# Mutations in a two-helix minibinder against a Leuconostoc DUF722 protein

The binder covers a mostly helical surface of the DUF722 domain-containing protein from Leuconostoc. Nonpolar side chains run along the middle of this site, charged and polar residues border it, and a basic loop lies to one side.

Target sequence: MADRIDRYLSDYYSGVIDMQIKLRKIELQTPETVDENIGGGTAQNKENRVLDNQLIIEESDYALQSFIRDKWCMSNFLKILTEEERAMLSLRYDRRRKRSWSQVARMLSKSESQCHRDLQNIKQIYRKSVFAYQPVDNSE

Starting binder: GEEEQRKRYAEIELELMLRAEELLKEYDAAQRAVAEEGTPAAKARLASVHREFLETLARYREARAKQ

The predicted pose of the binder on its target:
């Protein structure tokens, strides 16, 4: 059963957040923002203006900055946890590995029941933290 | 049922994520070709890869929404 915390952890450990950041940056690169009519400038001056414009576009883009903030929030939340807790999450929530709780428990030399109790504690810490936050509903 | 549909869309999402990673490599190469060569052919290839990214992103976002 997945809830929002499970999705946030999965997006983080599966590399989805990093990919969303990279893909949004590419989505913001358009020929119109690169190809201004610059008849008199040098190639170096033209390239510098293109780079400055791209940075402004990225810093003004709400979706991109939301992905970056989501990554920052999860990264800082994980610093509150112990290394053992982070290891458990990294083993369980990388969807590319498709590990069951039974497999994770074996890898950590814990019972499956202990892993579930540890996860419930981690989720409660998250809900009480300043990093708990609902993503903007992005239909676009 | 509903759980099986969610699992199917989760697998489609993962496949599209992996495909997007492959397209990122092509995008980086196409950008370098434009910077090094600057030919109309290099610019057309960059535009083509960029368009394929946008299509892949749309499918990826749709698969996420259906979960």
């Amino acid at each position: 059963m997945a809830d929002r915390i499970d999705r946030y952890l999965s997006d983080y450990y599966s590399g989805v957040i990093d990919m969303q950041i990279k893909l949004r940056k590419i989505e913001l690169q358009t020929p119109e923002t690169v190809d201004e009519n610059i008849g008199g400038g040098t190639a170096q001056n033209k390239e510098n203006r293109v780079l400055d414009n791209q940075l402004i576009i990225e810093e003004s883009d709400y979706a991109l900055q939301s992905f970056i903030r989501d990554k920052w929030c999860m990264s800082n939340f994980l610093k509150i946890l112990t290394e053992e807790e982070r290891a458990m999450l990294s083993l369980r929530y990388d969807r590319r590995r498709k590990r069951s709780w039974s497999q994770v428990a074996r890898m950590l030399s814990k019972s499956e029941s202990q892993c579930h109790r540890d996860l419930q504690n981690i989720k409660q810490i998250y809900r009480k933290s300043v990093f708990a936050y609902q993503p903007v509903d992005n239909s676009e | 049922g509903e759980e099986e549909q969610r699992k199917r869309y989760a697998e489609i999402e993962l496949e599209l994520m992996l495909r997007a990673e492959e397209l990122l490599k092509e995008y980086d190469a196409a950008q370098r070709a434009v910077a090094e060569e600057g030919t109309p052919a290099a610019k057309a290839r960059l535009a083509s890869v960029h368009r394929e990214f946008l299509e892949t992103l749309a499918r990826y976002r749709e698969a996420r929404a259906k979960q």

All structures and binding outcomes here are computed predictions from a model's assessment of the interface, and none is measured.

In the starting design, the binder's first helix runs from the target's loop residues R95 and R96, past M19, L23 and I26, to Q29. Its second helix returns alongside, meeting target E27 and then R7 and D11. Each mutant is made from and compared with the reference, the best design so far, which is initially the starting binder.

## A10G

A10G, in the first helix, leaves predicted binding about the same and is not kept. Alanine only grazes target R95, whereas glycine makes a backbone hydrogen bond to it. Target M19 gains contact with binder E21 and L24 but loses binder Y60. The methyl group appears dispensable.

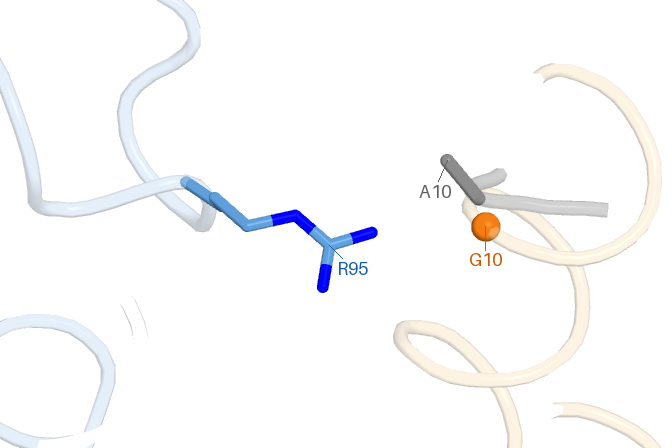
A10G beside target R95, with the old side chain in gray, the new residue in orange and the target in blue. Here and below, any dashes link polar atoms that lie close in one sampled model; the text follows the consensus of the predictions, so the two can differ.

## R64M

In the second helix, R64M is predicted to diminish binding. Arginine forms a salt bridge with target D11 and lies against target R7 despite their like charges. Methionine cannot supply that bridge, a plausible cause of the loss, although the mutant cannot be placed reliably on the target.

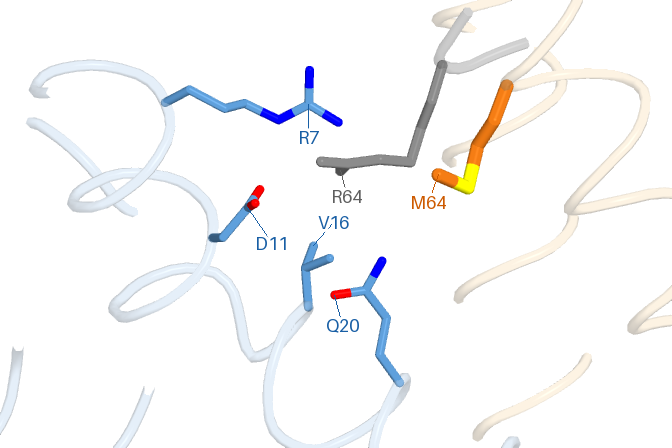
R64M with target R7, D11, V16 and Q20.

## Q31E

Predicted affinity is essentially unchanged by Q31E, so glutamine stays. Its hydrogen bond from the first helix to target Q29 gives way to a glancing contact, while binder D28 gains a salt bridge to target K22 and binder L24 reaches target M19. The hydrogen bond may matter little, or the new contacts may offset it.

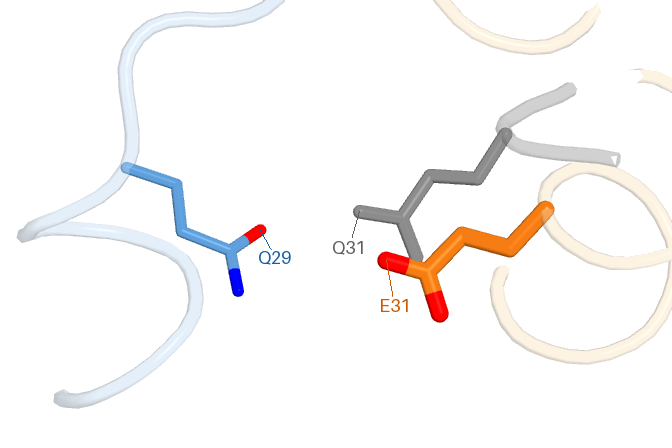
Q31E next to target Q29.

## M17A

The calculation disfavors M17A. Methionine extends from the first helix to lie against target V16, M19 and R96. Alanine is probably too short to fill that space, though the mutant's binding geometry is too uncertain to confirm this.

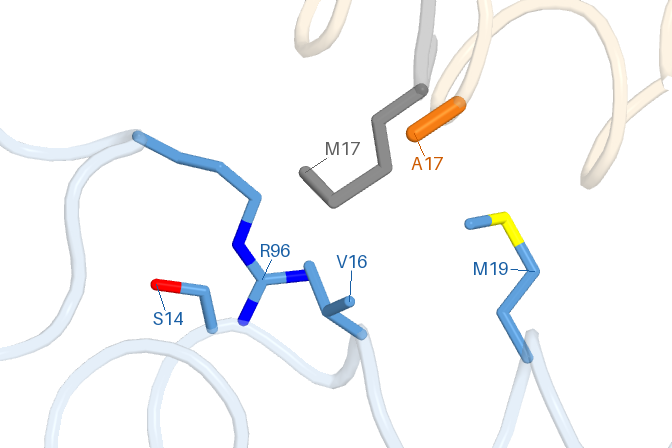
M17A among target S14, V16, M19 and R96.

## M17K

M17K also brings a predicted loss, and no dependable pose emerges. Lysine has comparable reach to methionine but would put a positive charge beside target R96 and the nonpolar V16 and M19. Length alone seems insufficient here.

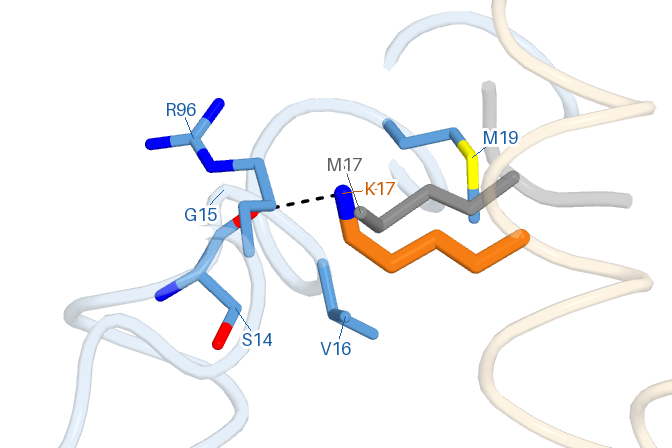
M17K with target S14, G15, V16, M19 and R96.

## A20L

A20L is predicted to boost binding and becomes part of the reference. Alanine, midway along the first helix, scarcely reaches target M19 and L23, while leucine rests against L23. The larger side chain likely fills a gap and buries more of the target's nonpolar surface.

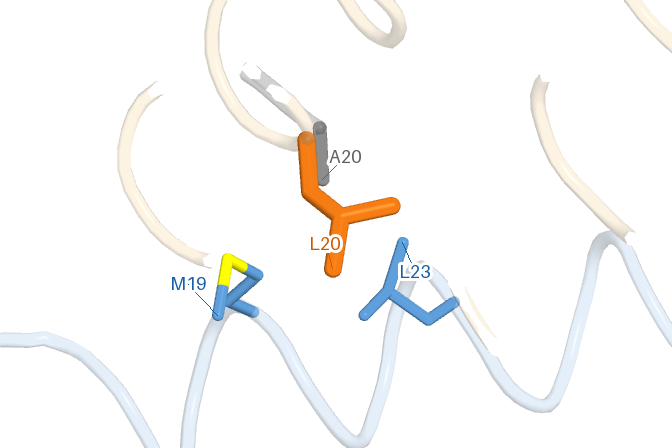
A20L facing target M19 and L23.

## R64H

With R64H, predicted affinity decreases from that of the new reference. Arginine still pairs with target D11 near R7, and the mutant has no trustworthy placement. Histidine is shorter and mostly neutral, so this result and R64M both suggest a need for a long, positive side chain.

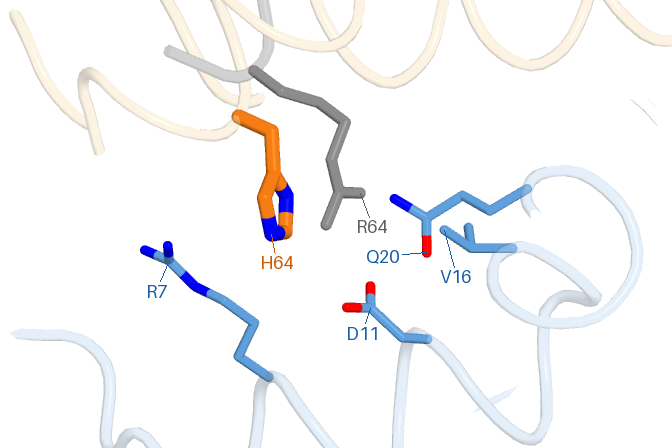
R64H with target R7, D11, V16 and Q20.

## E13L

E13L causes a large predicted loss. Glutamate on the first helix forms a salt bridge with target R95, which leucine cannot make. The model does not settle on a bound arrangement, so the missing charge pair is an inferred explanation.

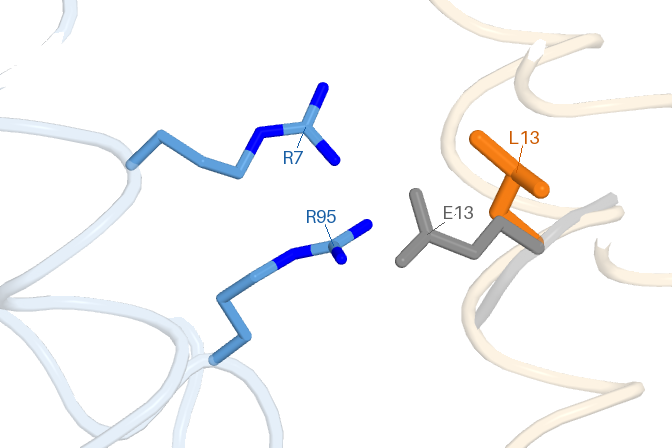
E13L laid onto the reference pose, near target R7 and R95.

## E13Y

E13Y is strongly disfavored by the calculation as well, again without a reliable pose. Tyrosine can form hydrogen bonds but lacks the negative charge that pairs glutamate with target R95. Similar losses from an aliphatic and an aromatic replacement point to the carboxylate as the useful feature.

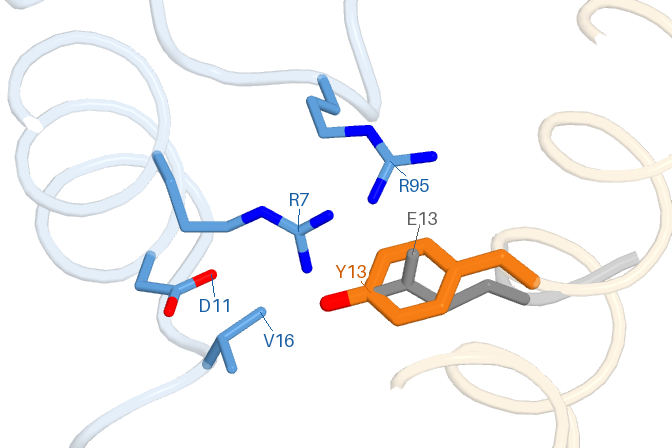
E13Y laid onto the reference pose, near target R7, D11, V16 and R95.

## L57M

L57M makes no appreciable difference to predicted binding, and leucine is retained. Both side chains reach from the second helix to target L23 and E27, suggesting some freedom in nonpolar shape. Elsewhere, the salt bridge from binder E11 to target K98 disappears, as does a close approach of like charges between binder R61 and target R24. These changes may cancel.

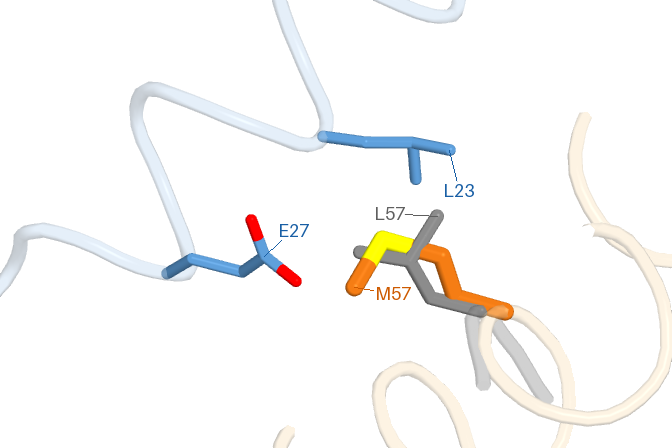
L57M against target L23 and E27.

## E11Y

The modelled interface deteriorates with E11Y. Glutamate on the first helix pairs with K98 in the target's basic loop, whereas tyrosine finds no lasting partner. The mutation seems to give up an electrostatic attraction with nothing in return.

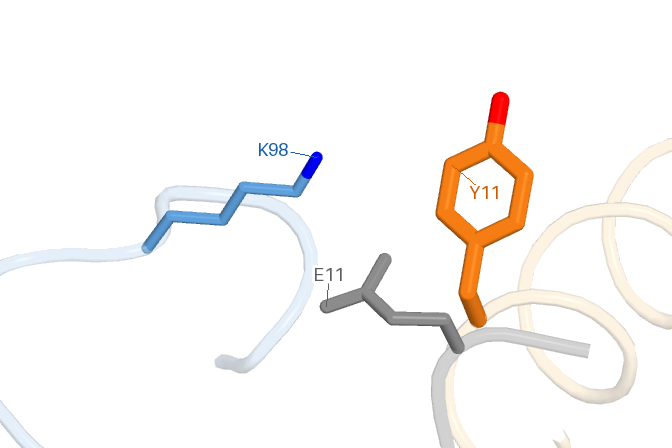
E11Y near target K98.

## E21Q

Predicted affinity increases greatly with E21Q, which joins A20L in the reference. Glutamate on the first helix forms a salt bridge with target R96; glutamine instead lies against target M19, and binder R64 regains packing with target R7. A neutral side chain may be easier to bury beside M19, enough to outweigh the lost bridge.

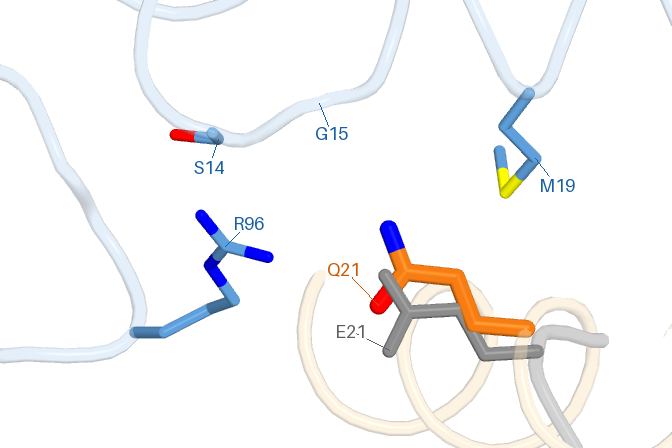
E21Q with target S14, G15, M19 and R96.

## Q21F

The calculation rates Q21F about level with the reference, so glutamine remains. Phenylalanine keeps the contact with target M19 and adds one with G15. Since such different side chains fare alike, what matters may be meeting M19 without a negative charge.

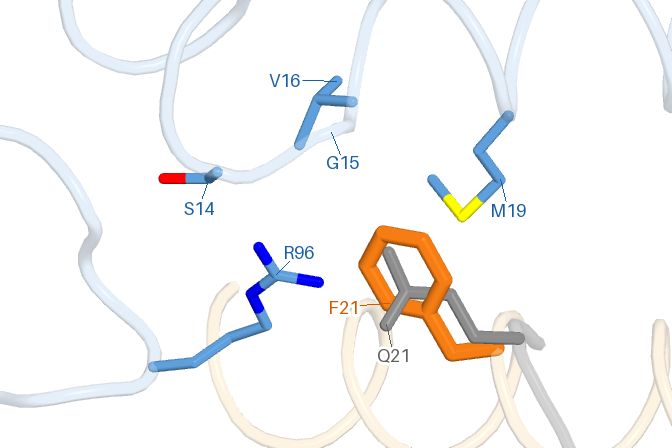
Q21F with target S14, G15, V16, M19 and R96.

## Y60M

Y60M is predicted to diminish binding sharply. Tyrosine on the second helix sits against target M19, but methionine holds no consistent contact. Packing is also lost between binder L57 and target E27, and between binder R64 and target R7. The broad, rigid ring may help seat this whole stretch of helix.

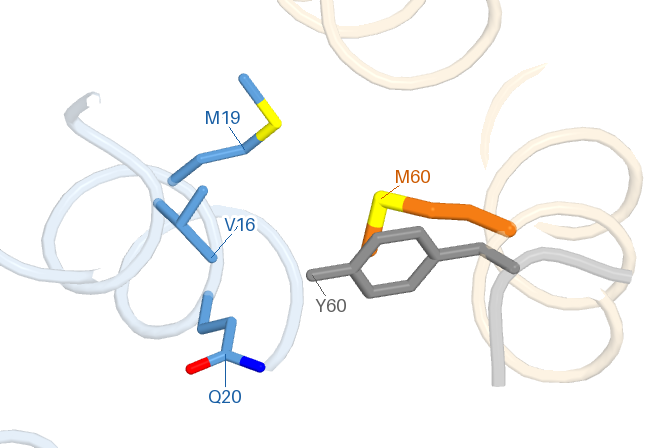
Y60M facing target V16, M19 and Q20.

## L14K

L14K, in the first helix, gives a predicted loss. In the reference, leucine leans on target R95, whereas lysine makes no stable contact and the binder shifts. Binder A10 and E13 lose their hydrogen bond and salt bridge to R95, and binder M17 leaves target V16, although binder H50 gains a hydrogen bond to the backbone of target Q29. Repulsion from the basic loop could explain the movement.

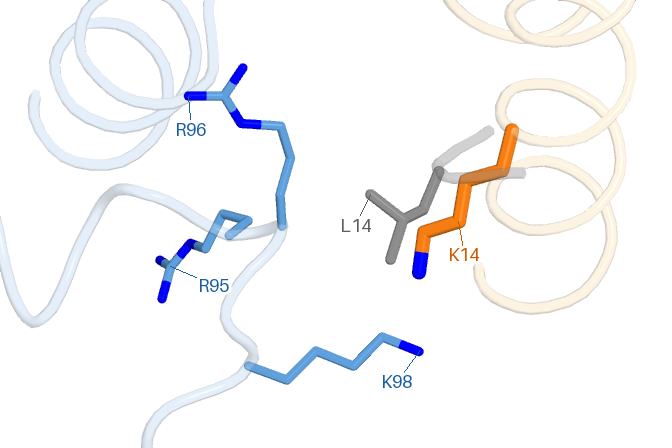
L14K beside target R95, R96 and K98.

## M17E

Predicted affinity decreases with M17E. Of methionine's target partners V16, M19 and R96, glutamate keeps only M19. Binder A10 and L14 also lose their contacts with target R95, and binder L18 separates from target R96. Together with the alanine and lysine mutants, this suggests that position 17 needs both bulk and nonpolar character.

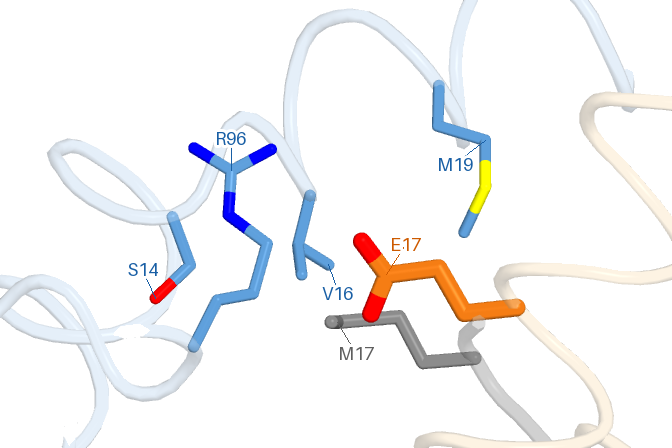
M17E among target S14, V16, M19 and R96.

## Y27F

Y27F is disfavored by the calculation. The ring on the first helix still lies against target I26, but removing the hydroxyl eliminates the hydrogen bond to target Q29. With packing preserved, that bond is the likeliest source of tyrosine's advantage.

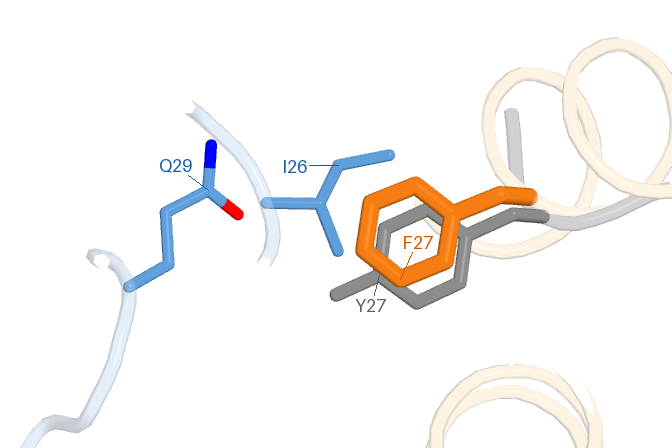
Y27F beside target I26 and Q29.

## L18Y

The modelled interface deteriorates markedly with L18Y. Tyrosine keeps leucine's contact from the first helix to target R96 and even adds a hydrogen bond to that residue's backbone, while binder Q21 loses target M19. The ring may crowd its neighbor, but the contacts do not readily explain so large a loss.

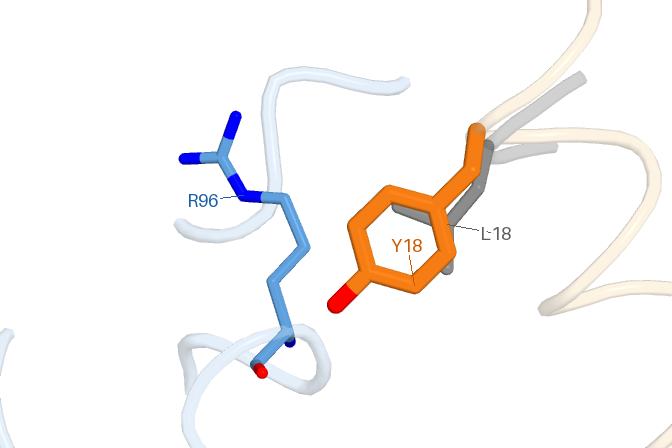
L18Y against target R96.

## F53M

F53M yields a large predicted gain and is carried forward. Phenylalanine and methionine both reach from the second helix to target L23 and I26, so the contacts alone do not account for the difference. A flexible chain may fit between these branched residues better than a flat ring.

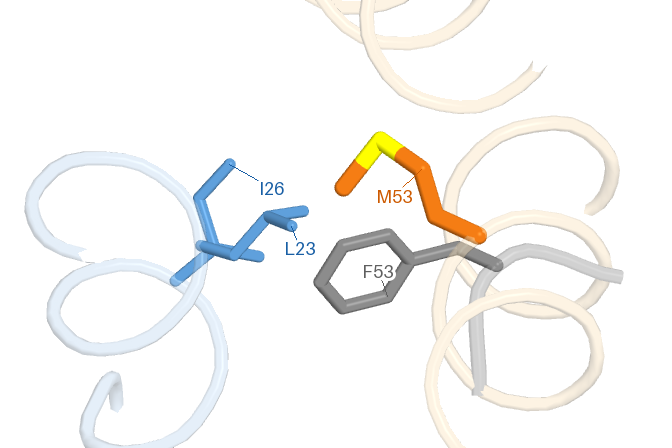
F53M against target L23 and I26.

## A20L, E21Q and F53M together

The best design in the series carries these three mutations, and its predicted binding is far better than that of the starting binder.

Final binder: GEEEQRKRYAEIELELMLRLQELLKEYDAAQRAVAEEGTPAAKARLASVHREMLETLARYREARAKQ

Its interface is modelled with confidence. Binder L20 touches both M19 and L23 of the target, and binder M53 covers target L23 and I26. Binder Q21 rests on target M19 and forms a hydrogen bond to the backbone of target S14.

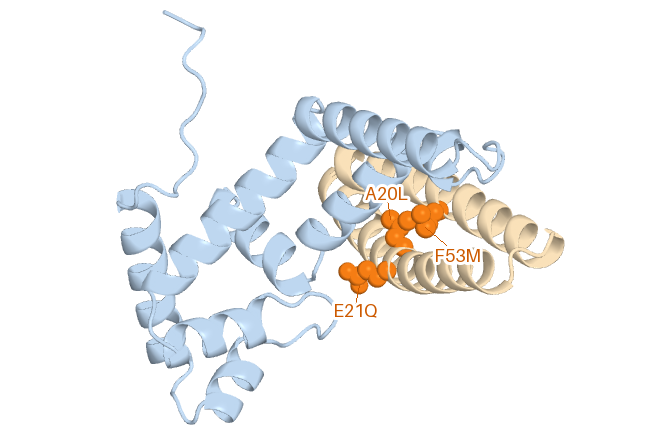
The final complex, with the target in pale blue, the binder in pale orange and the side chains changed by A20L, E21Q and F53M as orange spheres.

## What this target wants from a binder

The predictions favor a fitted, largely nonpolar face over target V16, M19, L23 and I26. On the binder, that means methionine at 17, leucine over alanine at 20, methionine over phenylalanine at 53 and tyrosine over methionine at 60. Position 57 accepts leucine or methionine, and position 21 does best uncharged, with glutamine and phenylalanine about equal.

Around this core, they favor glutamates at binder 13 and 11 for target R95 and K98, arginine at 64 for target D11, and tyrosine at 27 for its hydrogen bond to target Q29. Leucines at binder 14 and 18 suit the target's loop arginines, probably by lying along their nonpolar stems.

The calculation argues against a small or charged residue at 17, lysine at 14, tyrosine at 18, and removal of the charges at 11, 13 or 64. A salt bridge or an extra hydrogen bond does not guarantee a predicted gain, as positions 21 and 18 show, so each is best judged together with the packing around it.